The binder covers a mostly helical surface of a sigma-70 family RNA polymerase sigma factor, where hydrophobic side chains lie among arginines and acidic residues.

Target sequence: MTAAPGPGPRNGPPLGSRPARAPSDGRDPHDPGVSLARAALAGDTLAIQDLLAHLAPYVARICGPIALDDGPDAAQEALVAVFRSLRTLREPAALYGWTRAIAVREAVRVARRAARARPAELADLPAPDDPELAADIRDVLTRLSPEHRAVLVLRDLEGLDERAASRLLDIPAGTVKSRLHRARESFRKAWSA

The binder is a nanobody (VHH), starting from this sequence: QVQLQESGGGLVQPGGSLRLSCAASGSISSFIFMGWYRQTPGNQRELVATIDSDGRTDYADSLKGRFTISRENAENTVYLQMNSLKPEDTAIYYCKYLLIGGRRPFAGYWGQGTQVTVSS

Co-folded model of the target and the binder:
């Protein structure tokens, strides 16, 4: 599994022909996001707006599976956090990994706040608009903690290994492994029925 | 959107073998698992085998040793090798993919199914 197998064009991708994954992992100094980050760090305030617009689809892709219905709010808050933290970006090449760390942490925070305000067992969730997503799959998603969903994103969407996910989430590698196993088993069992 | 194309079904004698394949077309960014299910008339679909993104496989207990799931990463294709086929394996076989990070945060897709018939 690599970050390279992104999907083909979504309806209206904002930049280039590639999906909104981290396209270069920062190795290409001419990557559009890396170039914008370089300009922003050099003091070009117009580049900051362009950078945030460039990152928005990537941030949304990370936040959605973590925060579910609150994904758009999480993505917006994550972009605010990226803006406020820009001076902590030590070099332009680190842009996407640094952004991912912020986005995951903010999405977990937003999702945890929303879960406390809306207890899942009392929620009356509407039926899915998409017949391809069964109601029992939605039940699995809502019963997994935001932390379990974050592990799925880091491991299955972003392709980080256990150690990298452990560092990003600041949890033991064994916890990453057990959360991933439980999440995958929950999906498999829901689809057996 | 993702479309799944099964192939490899057909008529085979007891003791024979078939290899099913399921190729995904369209936008595949990442997946949680790929798998095979089967269904006989009047019954619910039952799990046959799954393979996750780390390559871990799981099988229905009754099928251990006879069926093998595998995948081809570069082609987004999953395979089911079925050996020592018995008449009770007669069913429509469906592939299923669970994706993460596409147009929707999570999306499940089913194939249209391929008929496997084991009879003399």
């Amino acid at each position: 599994m690599t970050a390279a197998p992104g999907p083909g064009p979504r309806n209206g991708p904002p930049l280039g022909s590639r999906p909104a994954r981290a396209p270069s992992d920062g190795r290409d100094p001419h990557d559009p996001g890396v170039s914008l980050a370089r300009a922003a760090l050099a003091g070009d305030t117009l580049a900051i707006q362009d950078l945030l617009a460039h990152l928005a689809p990537y941030v949304a892709r990370i936040c959605g599976p973590i925060a579910l219905d609150d994904g758009p709010d999480a993505a917006q808050e994550a972009l605010v956090a990226v803006f406020r933290s820009l001076r902590t970006l030590r070099e332009p090449a680190a842009l996407y990994g640094w952004t991912r760390a912020i986005a995951v942490r903010e999405a977990v925070r937003v999702a945890r706040r929303a879960a406390r305000a809306r207890p899942a067992e009392l929620a009356d969730l509407p039926a899915p608009d998409d017949p391809e997503l069964a109601a029992d799959i939605r039940d699995v998603l809502t019963r997994l903690s935001p932390e379990h969903r974050a592990v799925l994103v880091l491991r299955d969407l972003e392709g980080l290994d256990e150690r990298a996910a452990s560092r990003l989430l600041d949890i033991p590698a064994g916890t990453v492994k057990s959360r991933l196993h439980r999440a995958r088993e929950s999906f498999r069992k829901a689809w057996s029925a | 959107q993702v479309q799944l194309q099964e192939s490899g079904g057909g008529l085979v004698q007891p003791g024979g073998s078939l290899r099913l394949s399921c190729a995904a077309s369209g936008s595949i960014s990442s997946f949680i698992f790929m798998g095979w299910y089967r269904q006989t008339p009047g019954n619910q679909r039952e799990l046959v085998a799954t393979i996750d993104s780390d390559g871990r496989t799981d099988y229905a207990d009754s099928l251990k040793g006879r069926f093998t799931i595998s995948r081809e990463n570069a082609e987004n294709t999953v395979y089911l090798q079925m050996n020592s086929l018995k008449p009770e394996d007669t069913a429509i076989y469906y592939c299923k993919y669970l994706l993460i990070g596409g147009r929707r945060p999570f999306a499940g897709y089913w194939g249209q199914g391929t008929q496997v018939t084991v009879s003399s």

All structures here are computed, and every verdict on binding is a prediction drawn from a modelled interface, not a measurement. Numbering runs sequentially along each chain, without an antibody scheme. Each mutant is made from the running best, and substitutions are always in the binder, whose three variable loops are CDR1, CDR2 and CDR3.

## Mutant 1

What happens with D to W at position 54, I to W at position 100 and G to W at position 101?

Result: Predicted affinity is far lower, and the starting design stays. In CDR2, D54 forms salt bridges with target R155 and R184. In CDR3, I100 rests against a largely hydrophobic target patch of P65, L152, V153, D156 and L157, while G101 makes little contact. The mutant has no reliable pose, perhaps through lost charge or added bulk.

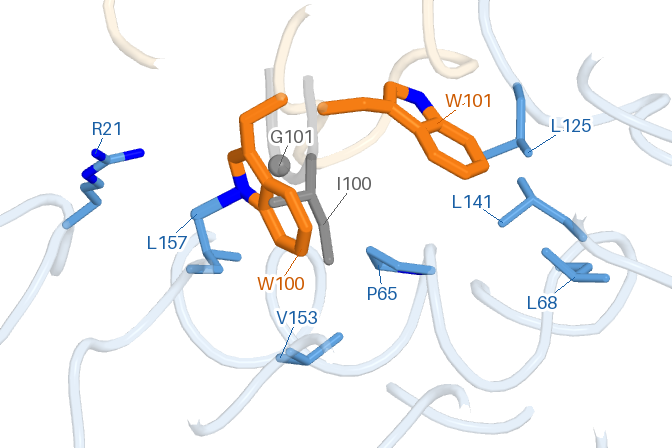
I to W at position 100 and G to W at position 101, with old side chains gray, new ones orange, and target residues including P65, V153 and L157 blue. Throughout, dashed lines are the polar contacts of just the one model drawn; the text goes by what most predictions agree on, which may be fewer bonds.

## Mutant 2

How do G to S at position 102 and F to Y at position 106, both in CDR3, fare?

Result: The mutant is predicted to bind more tightly and becomes the running best. The pose shifts, and Y106 keeps the ring's contacts with target P65, L141 and F187 while adding target L68 and a hydrogen bond to the target P65 backbone. Position 102 has no lasting contact either way, so the tyrosine hydroxyl is the likelier cause, though it is not tested alone.

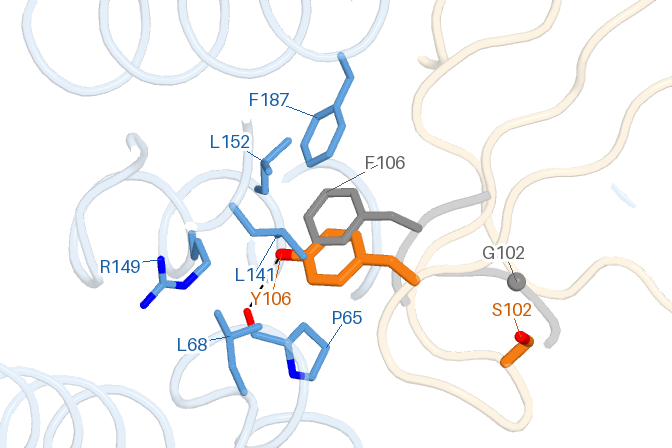
F to Y at position 106 and G to S at position 102, with target P65, L68, L141 and F187.

## Mutant 3

What follows from R to D at position 104 and G to D at position 108, in CDR3?

Result: This pair scores far below the running best and is dropped. Beforehand, R104 has no stable partner and G108 only grazes target L133, so the contacts do not explain why the mutant cannot be placed reliably.

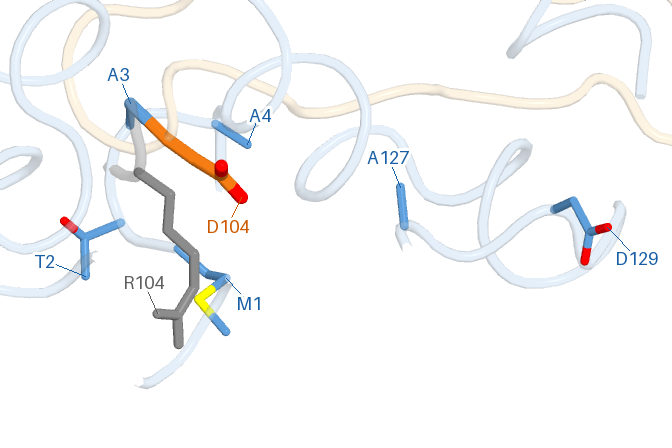
R to D at position 104, with target A127 and D129.

## Mutant 4

What about R to W at position 104 and G to L at position 108?

Result: By the model, this mutant is far less likely to bind, and it is set aside. No dependable pose emerges, and the sparse contacts of the original residues again offer no explanation.

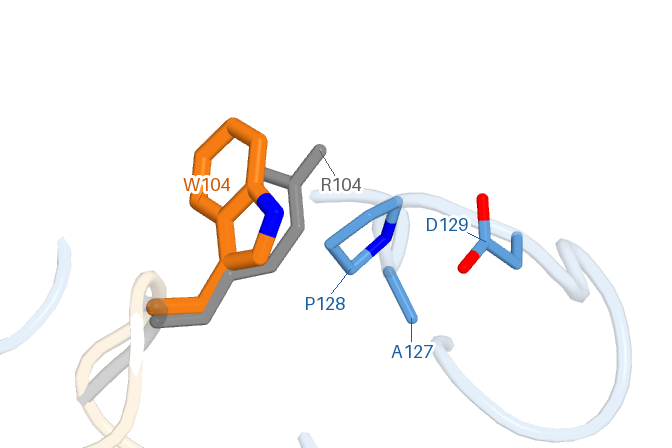
R to W at position 104, with target A127, P128 and D129.

## Mutant 5

What comes of S to A at position 30, F to Y at position 31 and K to H at position 96?

Result: The combination is computed to be strongly unfavorable and is discarded. In CDR1, S30 hydrogen-bonds to the backbone of target D156 and L157, and F31 brushes target D156. In CDR3, K96 lies against target W191. With the new pose uncertain, no single substitution can be blamed.

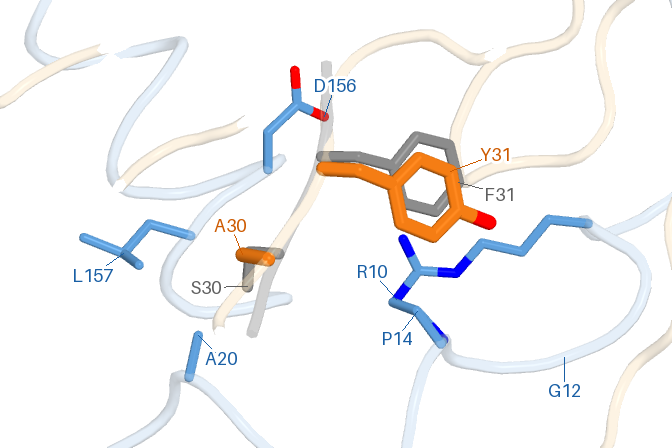
S to A at position 30 and F to Y at position 31, laid onto the earlier pose, with target D156 and L157.

## Mutant 6

How does the design respond to D to Q at position 54 and G to Q at position 101?

Result: It is predicted to bind much more weakly, so the running best stands. Neutral glutamine cannot replace the salt bridges from D54 to target R155 and R184. That may explain the lack of a credible pose, although losing the flexible, lightly contacting G101 could also matter.

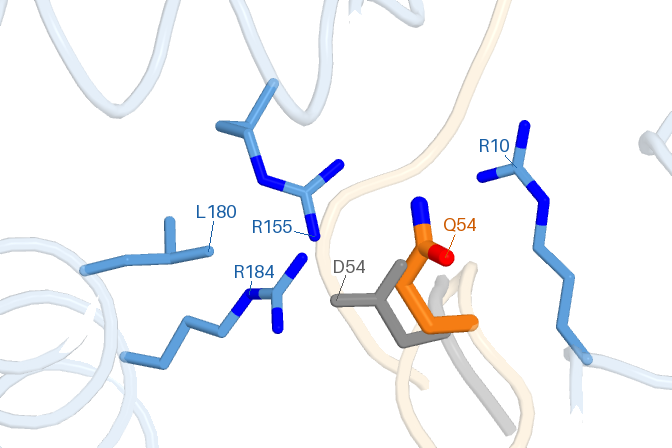
D to Q at position 54, laid onto the earlier pose, with target R155 and R184.

## Mutant 7

What do S to F at position 29 and I to L at position 32 do in CDR1?

Result: Predicted affinity is lower, and neither is kept. Position 29 stays peripheral, while L32 retains target F187 but trades target L152 for D156. The pose shifts, and despite a new contact between I28 and target R21, salt bridges from D52 to target R184 and from D54 to target R155 disappear. Isoleucine's shape may suit this spot better.

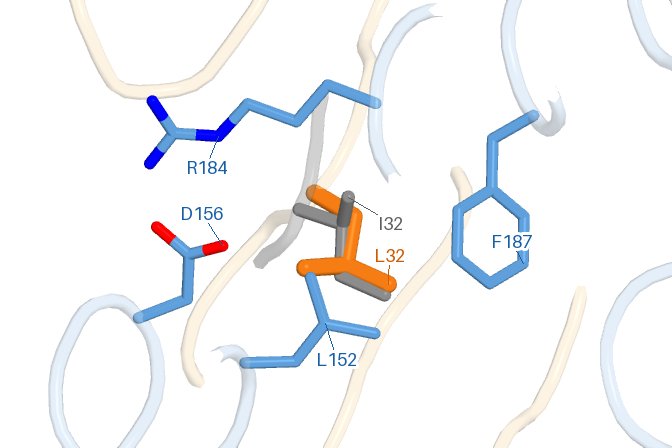
I to L at position 32, with target L152, D156 and F187.

## Mutant 8

What is the effect of S to L at position 53 and Y to M at position 109?

Result: The mutant scores far below the running best, which stays. S53 in CDR2 hydrogen-bonds to target D156 and R184, whereas Y109 in CDR3 has no persistent contact. Putting leucine in that polar site plausibly accounts for the unresolved pose.

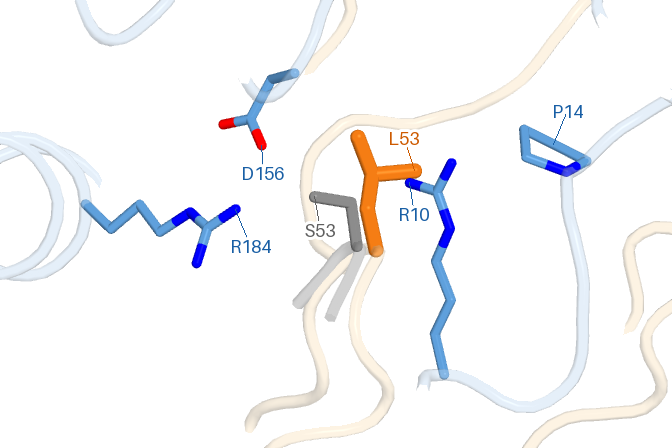
S to L at position 53, laid onto the earlier pose, with target D156 and R184.

## Mutant 9

How do S to G at position 30 and F to M at position 33 fare in CDR1?

Result: The pair is computed to be favorable and is carried forward. G30 gives up serine's hydrogen bonds, and M33 touches target R188 and W191 where F33 touches target F187 and R188. The pose shifts, and Y106 loses target F187. Added flexibility may help the loop settle, but the contacts alone do not explain the gain.

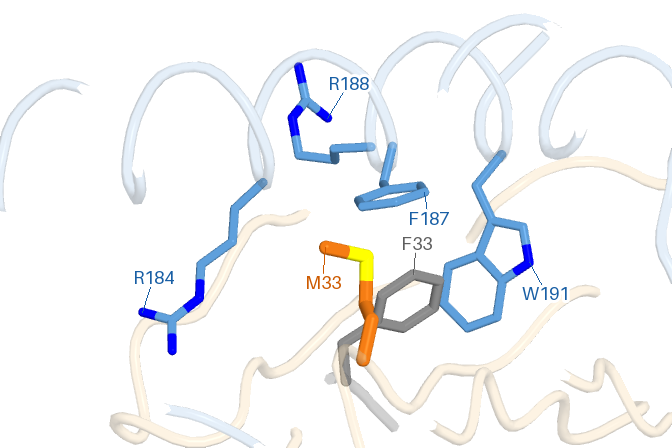
F to M at position 33, with target F187, R188 and W191.

## Mutant 10

What happens with M to A at position 34, I to F at position 100 and G to D at position 108?

Result: Predicted affinity is far higher, making this the running best. F100 meets the same target patch as I100, perhaps filling it more fully. D108 now rests on target L133 and hydrogen-bonds to the target A134 backbone, while position 34 in CDR1 still only skims target W191. Elsewhere, M33 gains target F187, Y106 gains target L152, and R104 settles against target E132. No substitution earns sole credit, and mutant 3 shows that D108 does not guarantee a gain.

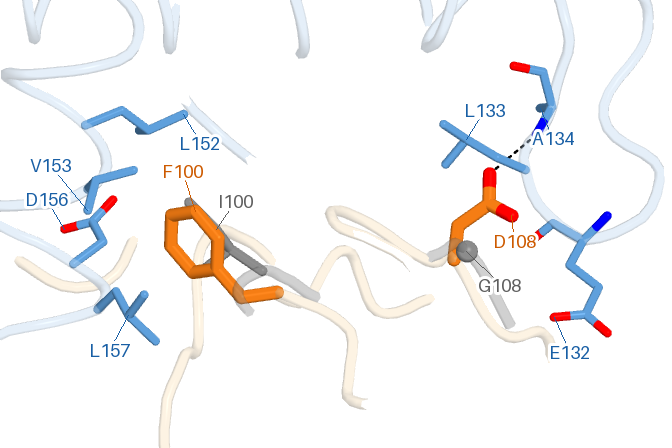
I to F at position 100 and G to D at position 108, with target L133, A134, L152 and L157.

## Mutant 11

What follows from S to G at position 29, D to P at position 52 and D to N at position 54?

Result: The mutant is predicted to bind more weakly and is dropped. Position 29 keeps its faint contacts. P52 and N54 still reach target R184, but the salt bridges to target R155 and R184 vanish, suggesting that charge matters here. Framework L47 also loses target W191.

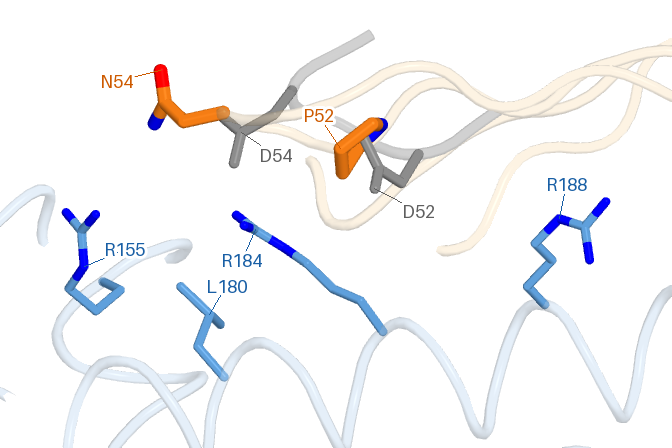
D to N at position 54 and D to P at position 52, with target R155 and R184.

## Mutant 12

What about D to F at position 52, P to W at position 105 and A to W at position 107?

Result: Binding is far less likely, by the model, and the running best holds. D52 pairs with target R184, P105 sits against target G64 and P65, and A107 grazes target E132 and L133. Three large rings may crowd the interface while removing a charge, and no convincing pose is found.

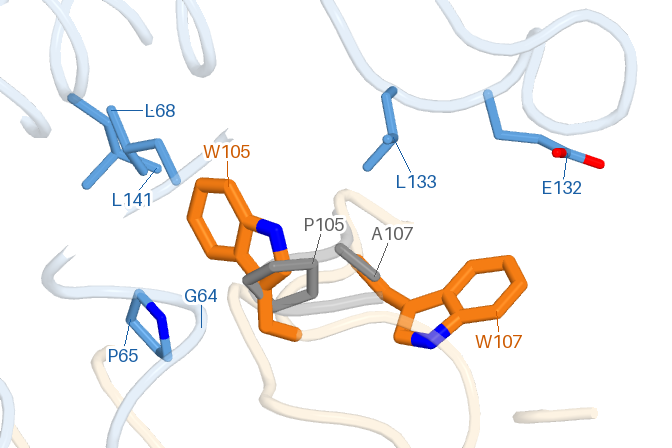
P to W at position 105 and A to W at position 107, with target G64, P65, E132 and L133.

## Mutant 13

What comes of K to Y at position 96 and Y to S at position 106?

Result: These are computed to be highly unfavorable and are not kept. K96 leans on target W191, and Y106 spans target P65, L68, L133, L141 and L152. Serine is probably too small to replace that ring, though the mutant's pose is too uncertain to tell.

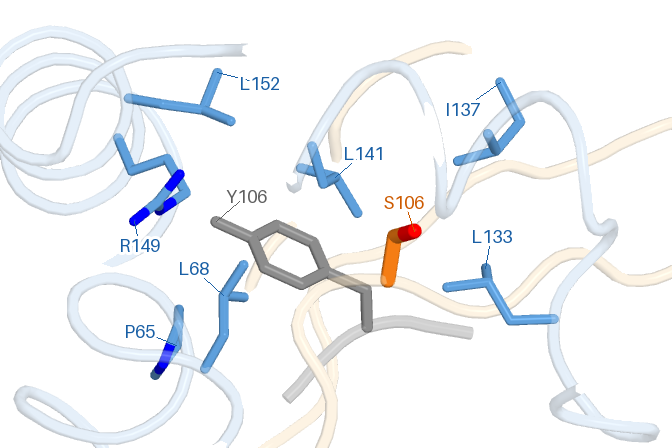
Y to S at position 106, laid onto the earlier pose, with target P65, L68, L133 and L141.

## Mutant 14

How do S to E at position 29, G to N at position 30 and R to H at position 104 fare?

Result: The mutant scores far below the running best and is discarded. S29 and G30 make only glancing contacts, but R104 in the running best forms salt bridges with target D130 and E132. Mostly neutral histidine would be a poor replacement, which may be why no trustworthy pose appears.

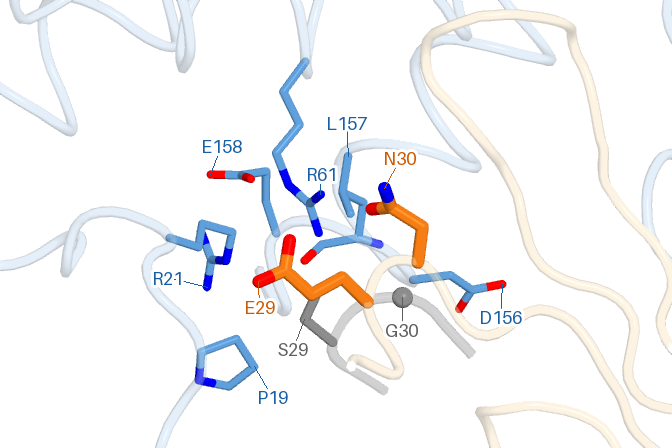
S to E at position 29 and G to N at position 30, laid onto the earlier pose, with target R61, D156 and L157.

## Mutant 15

What is the effect of F to L at position 100, Y to F at position 106 and A to S at position 107?

Result: Predicted affinity is much lower, leaving the running best unchanged. L100 loses target V153, F106 loses target L152 and the hydrogen bond to target P65, and position 107 stays marginal. I32, D54 and L98 also lose some packing, suggesting a looser fit overall.

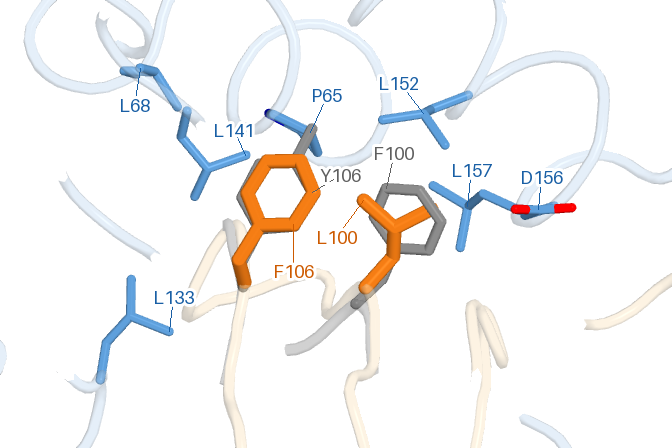
Y to F at position 106 and F to L at position 100, with target P65, L141, L152 and L157.

## What this target wants

The overall best is mutant 10, which includes the substitutions of mutants 2 and 9 and is predicted to bind far more tightly than the start, with a confidently modelled interface.

Final sequence: QVQLQESGGGLVQPGGSLRLSCAASGSISGFIMAGWYRQTPGNQRELVATIDSDGRTDYADSLKGRFTISRENAENTVYLQMNSLKPEDTAIYYCKYLLFGSRRPYADYWGQGTQVTVSS

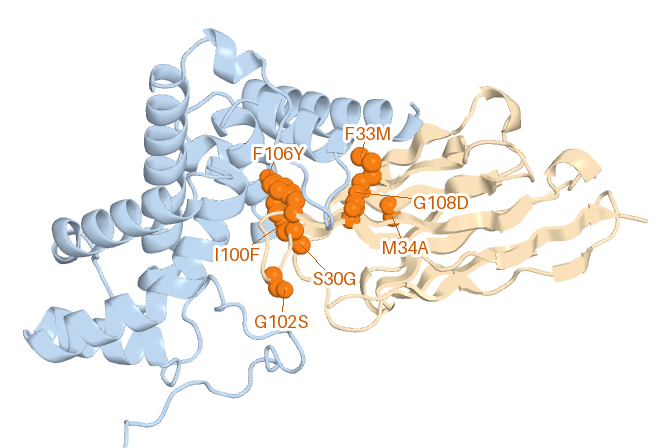
The final complex, with the target pale blue, the binder pale orange and side chains that differ from the start as orange spheres.

The predictions favor aromatic CDR3 residues on the target's hydrophobic surface: phenylalanine at position 100 and tyrosine at position 106, whose hydroxyl can reach the target P65 backbone. I32, M33, K96 and L98 together cover target F187 and W191.

Around this core, they favor matched polar groups: acidic D52 and D54 facing the target's R155 and R184 pair, a small hydrogen-bonding S53, basic R104 facing target D130 and E132, and D108 at the target A134 backbone.

They disfavor neutralizing the CDR2 aspartates, shrinking the rings at positions 100 and 106, replacing R104, and adding several bulky residues at once. Every mutant combines substitutions, so these preferences for individual positions remain inferences.